# A helical minibinder on the sheet of a PepSY-like protein

The starting design was a 64-residue minibinder that laid its first and third helices across the β-strands of its target, a beta-lactamase-inhibitor-like PepSY-like domain-containing protein from Niastella yeongjuensis.

Target sequence: MEEKIADNVQKKFSKNFPGITGEVWATLRNGYEVVFKNGKVQNRVFLTRKGNIKYQISYYTEAELPADVRKRVKSEFFDYNIFCVQEINYNQAKIYLVTLEDKTTWKVLRLDDNEMEVYKEFVKG

Starting binder sequence: NPAEDQAFVLFNDLVLKLIELLDEGADKAVFDAYMRKAREVADSRLDEDIKRRDKSFLDAIESN

Folding the sequences together gives this model.
Amino acid sequence: MEEKIADNVQKKFSKNFPGITGEVWATLRNGYEVVFKNGKVQNRVFLTRKGNIKYQISYYTEAELPADVRKRVKSEFFDYNIFCVQEINYNQAKIYLVTLEDKTTWKVLRLDDNEMEVYKEFVKG
Amino acid sequence: NPAEDQAFVLFNDLVLKLIELLDEGADKAVFDAYMRKAREVADSRLDEDIKRRDKSFLDAIESN
């Protein structure tokens, strides 16, 4: 069901994400979800009923991964292919979930400012 | 291509959901329902290499 989004919520969205077009809105029990592409980065933003950002998930590939984060990943997993990055921004904290592939495994790494850990690992085959 | 962009996002969301379901020991029927949806998204991919990778990832998740 398509519903019109309150003007003040739309204004806050436009202020936070200037120049975005083609965004898709969904009304949730306690706010809104807005999905949009910004350059090559896909974004899913969760807003309060008043239009304030609860959190944001950004989806992209290795090309958009910040160089310093990529260096941290490659310092230990240099022979792995980076398949997907999911960047989570919540309460000014930033977490990267980096999905890696080699010949025998899939790994999901979790990184923040200080740490990098193997969150999940699956054997192929 | 907007459909491929949506598939990329949806596939990776479903992978995280499947991982969450494994961690919490969710009911098999719930896990299987999400796995079926993830496989539909993987089958929809236009690039054959990406389709193969998506399916390989799901196979690894399901067998672990």
């Amino acid at each position: 069901m398509e519903e019109k989004i309150a003007d003040n919520v739309q204004k806050k969205f436009s202020k936070n994400f200037p120049g975005i077009t083609g965004e898709v809105w969904a009304t949730l029990r306690n706010g809104y979800e807005v999905v949009f592409k910004n350059g090559k980065v896909q974004n899913r933003v969760f807003l309060t009923r008043k239009g304030n950002i609860k959190y944001q998930i950004s989806y992209y590939t290795e090309a958009e991964l910040p160089a310093d984060v990529r260096k941290r990943v490659k310092s230990e997993f240099f022979d792995y292919n980076i398949f997907c990055v999911q960047e989570i921004n919540y309460n000014q904290a930033k977490i990267y979930l980096v999905t890696l592939e080699d010949k025998t495994t899939w790994k999901v790494l979790r990184l923040d400012d200080n740490e990098m850990e193997v969150y999940k690992e699956f054997v192929k085959g | 291509n907007p459909a491929e962009d949506q598939a990329f996002v949806l596939f990776n969301d479903l992978v995280l959901k499947l991982i969450e379901l494994l961690d919490e020991g969710a009911d098999k029927a719930v896990f299987d329902a999400y796995m079926r949806k993830a496989r539909e998204v993987a089958d929809s991919r236009l690039d054959e290499d990406i389709k193969r990778r998506d399916k390989s990832f799901l196979d690894a998740i399901e067998s672990n």

Helix 1 ran from the target's Lys37 and Gln42, past Tyr59, to Tyr119 and Lys120. Helix 3 covered the target's Phe83, Glu101 and Trp106, and both helices met target Phe122. All structures and effects on binding described here were computed predictions rather than measurements. Each step made a substitution in the best design so far, called the baseline, and was judged against it.

## The two contact helices

Step 1 changed aspartate 5 to phenylalanine, near the start of helix 1. The aspartate had formed a salt bridge with target Lys37 and a hydrogen bond with target Gln42. The substitution was predicted to be strongly deleterious, and the variant could not be placed reliably on the target. A phenyl ring can make neither polar interaction, so this end of the helix probably lost an anchor.

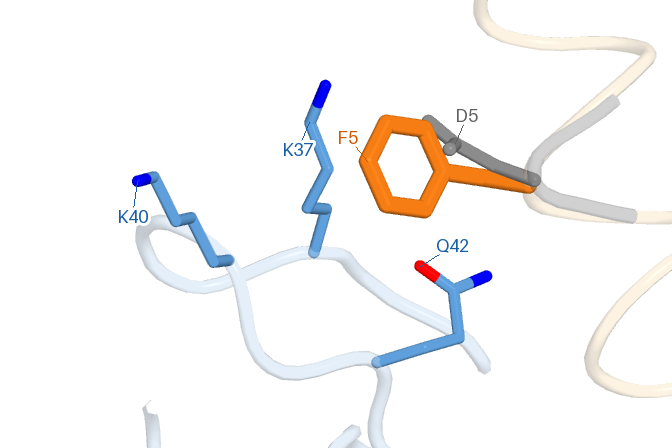
Aspartate 5 to phenylalanine, with the old side chain in gray, the new one in orange, and target Lys37, Lys40 and Gln42 in blue. Each close-up shows one of several predicted models, with close polar atoms joined by dashes; the text follows the consensus of the predictions, so the two can differ.

Step 2 changed phenylalanine 57 to leucine in helix 3, where the ring had rested on target Thr99, Trp106 and Phe122. The variant was predicted to bind more tightly and became the baseline. Leucine touched only Trp106, but the binder's neighboring Ser56 now packed against that tryptophan and hydrogen-bonded to it. The smaller side chain may have let the helix settle into a better position.

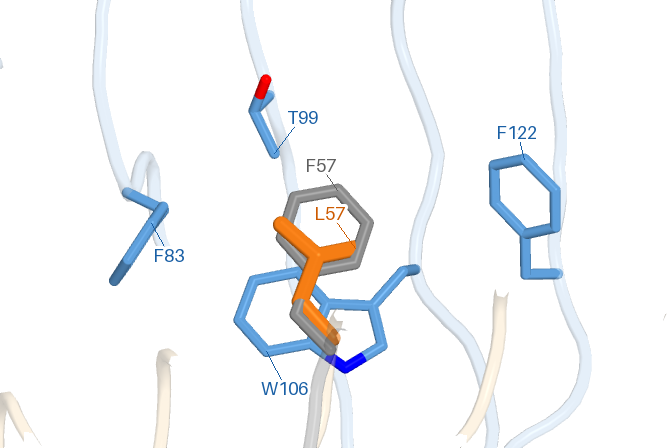
Phenylalanine 57 to leucine, beside target Phe83, Thr99, Trp106 and Phe122.

## Along helix 1

Step 3 changed asparagine 12 to isoleucine at a position that had lain against target Cys84. The calculation strongly disfavored it and gave no dependable binding arrangement. A branched, nonpolar side chain may have fitted poorly so near the target's polar Arg44 and Gln86.

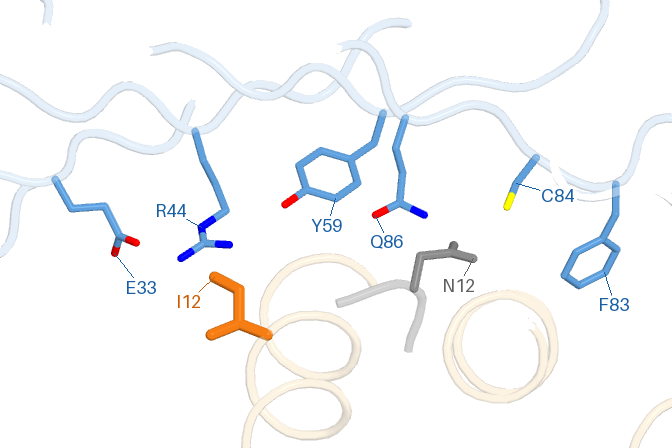
Asparagine 12 to isoleucine, overlaid on the earlier design's pose, with target Arg44, Tyr59, Cys84 and Gln86.

In step 4, the substitution was aspartate 13 to asparagine. The aspartate had made a salt bridge with target Arg44 and had both packed against and hydrogen-bonded to target Tyr59. Predicted binding was much weaker, and the binder's placement became uncertain. Because asparagine keeps nearly the same shape, the negative charge was probably what mattered.

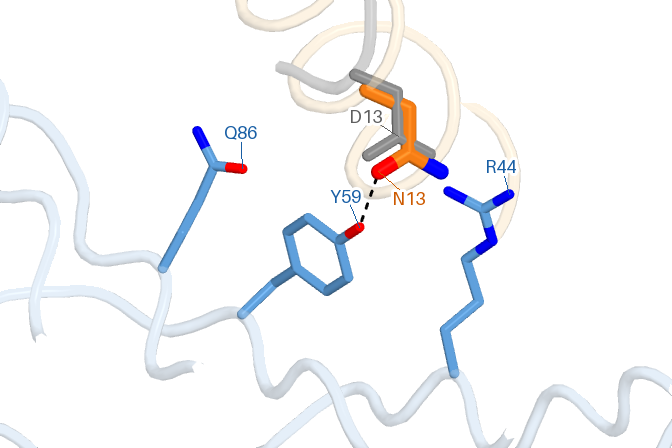
Aspartate 13 to asparagine, facing target Arg44, Tyr59 and Gln86.

Step 5 changed phenylalanine 8 to methionine. The ring had spread over target Tyr59, Tyr60, Thr61 and Cys84. This substitution was predicted to be deleterious. Methionine kept Tyr59 and reached target Gln42, and binder Asn12 also came against Tyr59, but position 8 lost its other partners. A flexible chain apparently covered this patch less well than a flat ring.

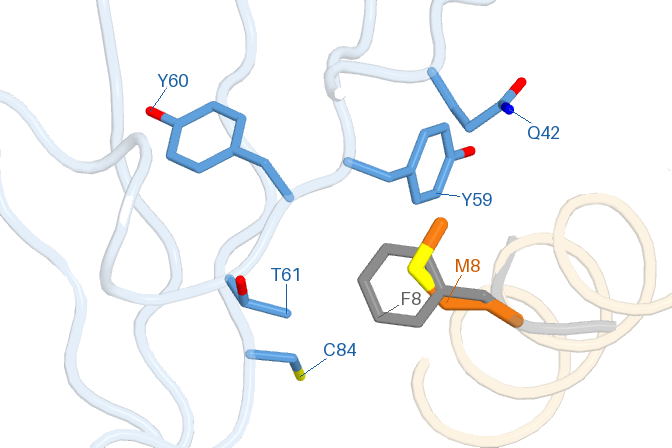
Phenylalanine 8 to methionine, among target Gln42, Tyr59, Tyr60, Thr61 and Cys84.

At the far end of the helix, step 6 changed aspartate 23 to tyrosine. The aspartate had hydrogen-bonded to target Tyr119 and paired with target Lys120. The variant was predicted to bind far more weakly, and no credible complex emerged. Loss of the salt bridge, the added bulk, or both could have been responsible.

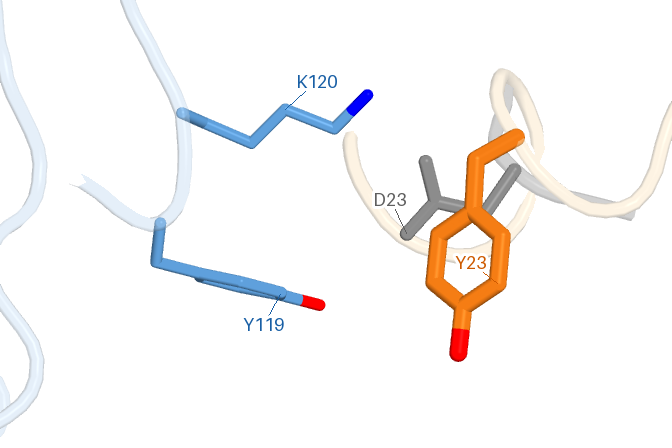
Aspartate 23 to tyrosine, superimposed on the earlier design's pose, with target Tyr119 and Lys120.

## The binder's C-terminal region and the target's Tyr59 patch

Step 7 changed asparagine 64 to phenylalanine at the binder's C-terminus. This loop residue had touched target Phe122 and hydrogen-bonded to the backbone of target Val123. The change was strongly disfavored by the calculation. The modelled complex was too uncertain to show why, although a large hydrophobic ring might have disturbed the packing around Phe122.

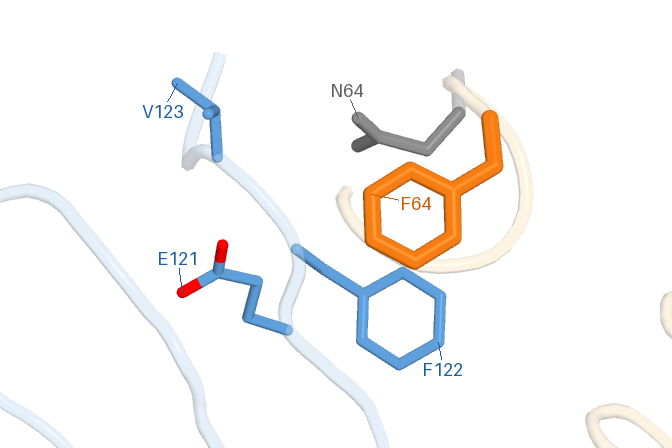
Asparagine 64 to phenylalanine, overlaid on the earlier design's pose, with target Glu121, Phe122 and Val123.

Step 8 changed arginine 53 to methionine in helix 3. The arginine had lain against target Phe83 and Trp106 while forming a salt bridge with target Glu101. The substitution was predicted to be highly deleterious, leaving the binder without a well-defined position. Methionine offers a long chain for packing but no charge, which suggested that the pairing with Glu101 was important.

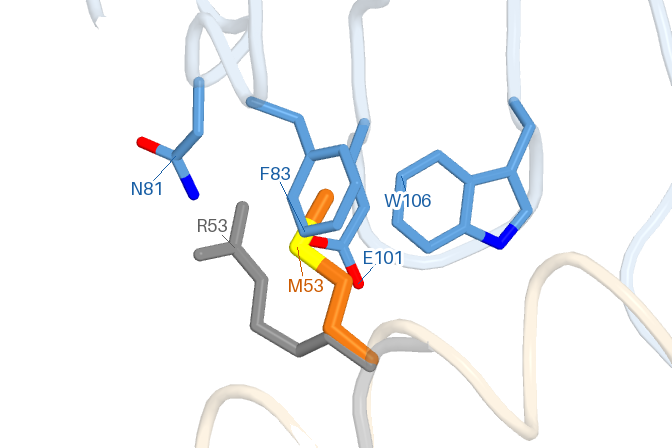
Arginine 53 to methionine, set on the earlier design's pose, with target Asn81, Phe83, Glu101 and Trp106.

Step 9 returned to the ring that covered target Tyr59, Tyr60, Thr61 and Cys84, changing phenylalanine 8 to glutamate. Computed binding was far weaker, with no trustworthy docked structure. The substitution probably both removed hydrophobic packing and put a charge where shedding water would be costly.

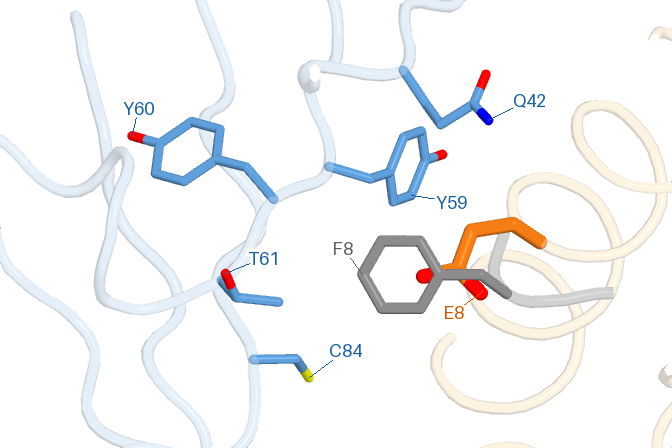
Phenylalanine 8 to glutamate, near target Gln42, Tyr59, Tyr60, Thr61 and Cys84.

Step 10 changed phenylalanine 8 to leucine, over the same target patch. The calculation strongly disfavored the variant. Leucine only grazed target Tyr59, and a new contact between binder Asn12 and target Gln86 did not compensate. Taken with the methionine result, this implied that hydrophobicity alone was insufficient and that the site needed the ring's reach and breadth.

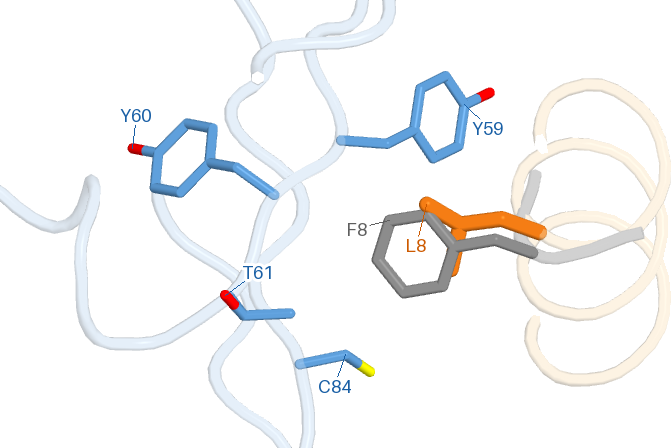
Phenylalanine 8 to leucine, with target Tyr59, Tyr60, Thr61 and Cys84.

## Helix 3 and the target's aromatic residues

Step 11 changed isoleucine 61 to threonine, where the isoleucine had leaned on target Phe122. The variant was predicted to bind much more weakly and had no reliable orientation on the target. Threonine is also β-branched but is smaller and polar, so it was likely a poor partner for the phenyl ring.

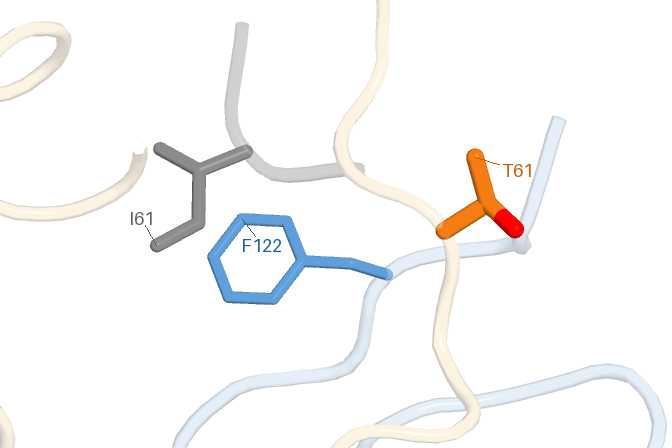
Isoleucine 61 to threonine, overlaid on the earlier design's pose, with target Phe122.

Step 12 changed arginine 53 to lysine, replacing the side chain that lay on target Phe83 and Trp106 and paired with target Glu101. This was predicted to be strongly beneficial, and Lys53 joined Leu57 in the baseline. Lysine kept the same packing partners and the salt bridge, so the contacts alone did not explain the gain. Its more compact charged group may have fitted better while supplying the charge that methionine lacked.

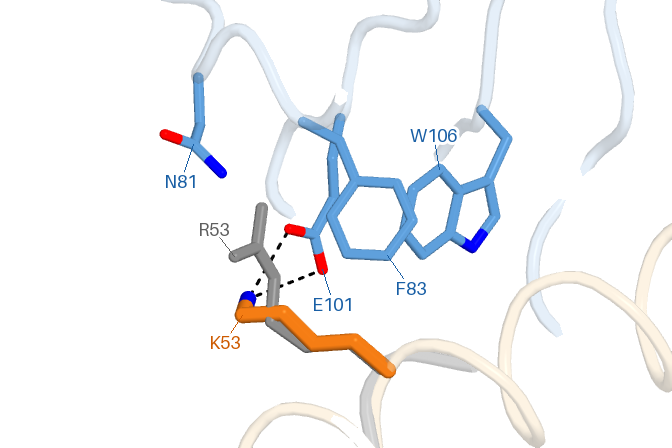
Arginine 53 to lysine, among target Asn81, Phe83, Glu101 and Trp106.

Step 13 changed isoleucine 61 to histidine, again at the contact with target Phe122. It was heavily disfavored by the calculation, and no convincing bound arrangement was found. Histidine and threonine differ in shape but are both more polar than isoleucine, which pointed to a preference for a nonpolar side chain here.

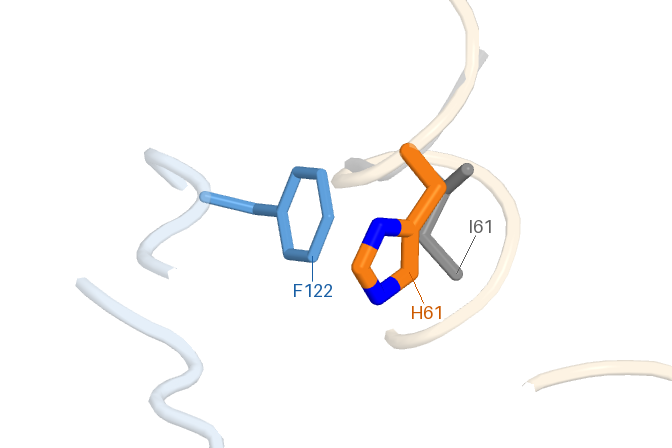
Isoleucine 61 to histidine, superimposed on the earlier design's pose, with target Phe122.

Step 14 changed serine 56 to aspartate. The serine had packed against target Trp106 and hydrogen-bonded to it. The variant was predicted to bind more weakly. Aspartate preserved those interactions and added a salt bridge with target Lys124, but it sat close to the negatively charged target Glu101, and binder Lys53 lost its packing on Trp106. The repulsion and lost packing probably outweighed the new ion pair.

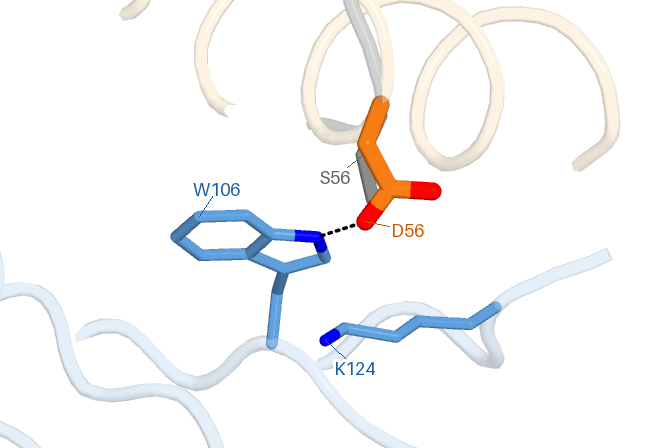
Serine 56 to aspartate, beside target Trp106 and Lys124.

## The middle of helix 1 and the binder's tail

Step 15 changed leucine 16 to arginine, where the leucine had contacted target Gln86 and Leu97. The substitution was predicted to be beneficial and was carried into the baseline. Arginine gave up the leucine's packing and hydrogen-bonded to Gln86, while binder Asn12 shifted from target Cys84 to target Tyr59. These changes may have offset the arginine's closeness to the like-charged target Arg44, though the contacts explained the gain only in part.

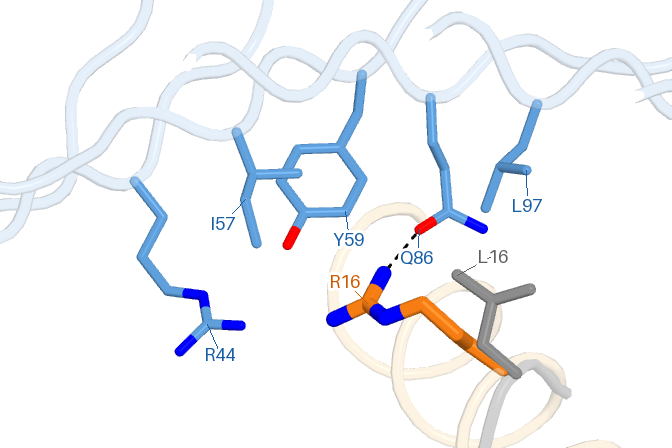
Leucine 16 to arginine, with target Arg44, Ile57, Tyr59, Gln86 and Leu97.

Step 16 changed asparagine 64 to lysine, at the residue that touched target Phe122 and bonded to the backbone of target Val123. The effect was predicted to be neutral, and the baseline kept asparagine. Lysine still lay on Phe122 and hydrogen-bonded to the backbone of target Glu121 instead, apparently an even exchange.

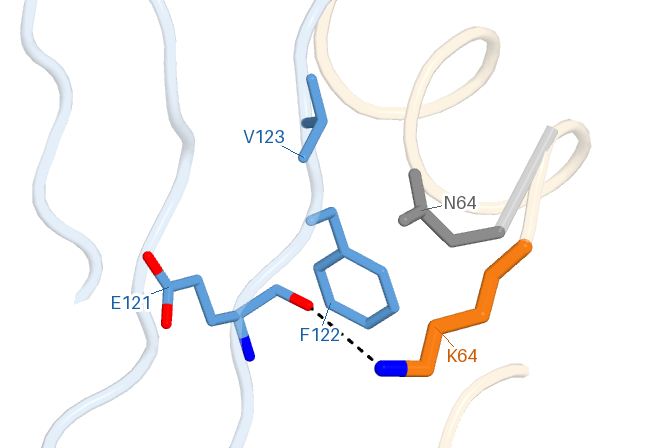
Asparagine 64 to lysine, near target Glu121, Phe122 and Val123.

Step 17 changed asparagine 64 to glutamine, starting from the same contacts with target Phe122 and Val123. Predicted binding was essentially unchanged, so the baseline stood. Glutamine made no persistent contact with the target. The asparagine's interactions therefore seemed dispensable, and the earlier penalty for phenylalanine more likely came from the added ring.

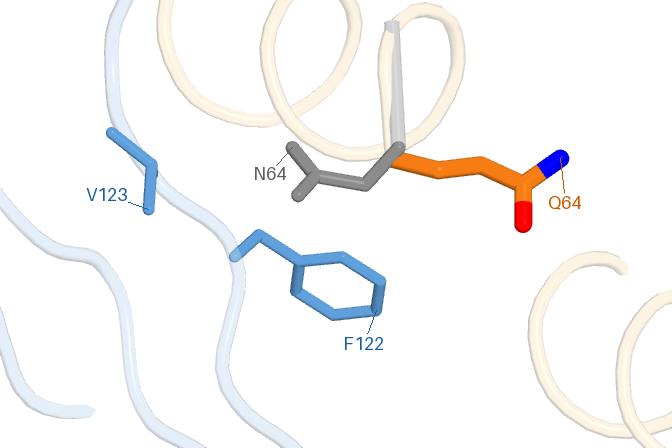
Asparagine 64 to glutamine, with target Phe122 and Val123.

## The assembled interface

The best design combined phenylalanine 57 to leucine, arginine 53 to lysine and leucine 16 to arginine. It was predicted to bind far more tightly than the starting design, through a confidently modelled interface.

Final binder sequence: NPAEDQAFVLFNDLVRKLIELLDEGADKAVFDAYMRKAREVADSRLDEDIKRKDKSLLDAIESN

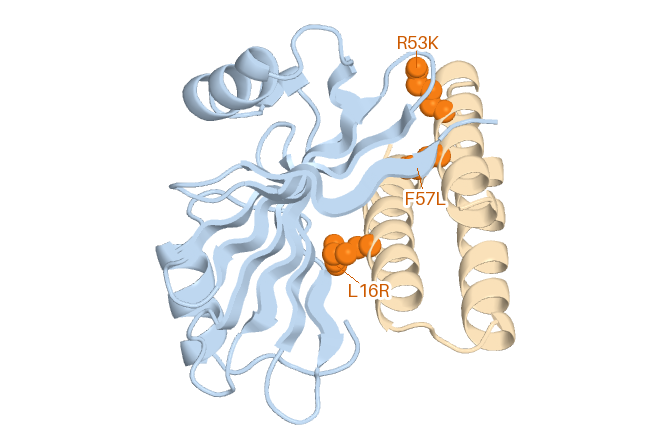
The whole final complex, with the target in pale blue, the binder in pale orange, and side chains that differ from the start as orange spheres.

## What the target wanted from a binder

Along helix 1, the predictions favored aspartates at binder positions 5, 13 and 23, opposite the target's Lys37, Arg44 and Lys120. They also favored a broad aromatic ring at position 8 over the target's Tyr59 patch, asparagine over isoleucine at position 12, and an arginine at position 16 that hydrogen-bonded to target Gln86.

On helix 3, they favored a positive charge at position 53 facing target Glu101, with lysine well ahead of arginine. Serine at 56 and leucine at 57 suited target Trp106, and nonpolar isoleucine at 61 suited target Phe122. Binder position 64 tolerated each polar side chain tried.

The calculations argued against removing the binder's paired charges, replacing its ring at 8, putting polar residues at 61, adding a negative charge at 56, or ending the chain with a bulky aromatic residue. Every replacement of a polar interface residue with a more hydrophobic one was predicted to weaken binding sharply, so this surface appeared to reward matched charges and close fit more than added hydrophobic bulk.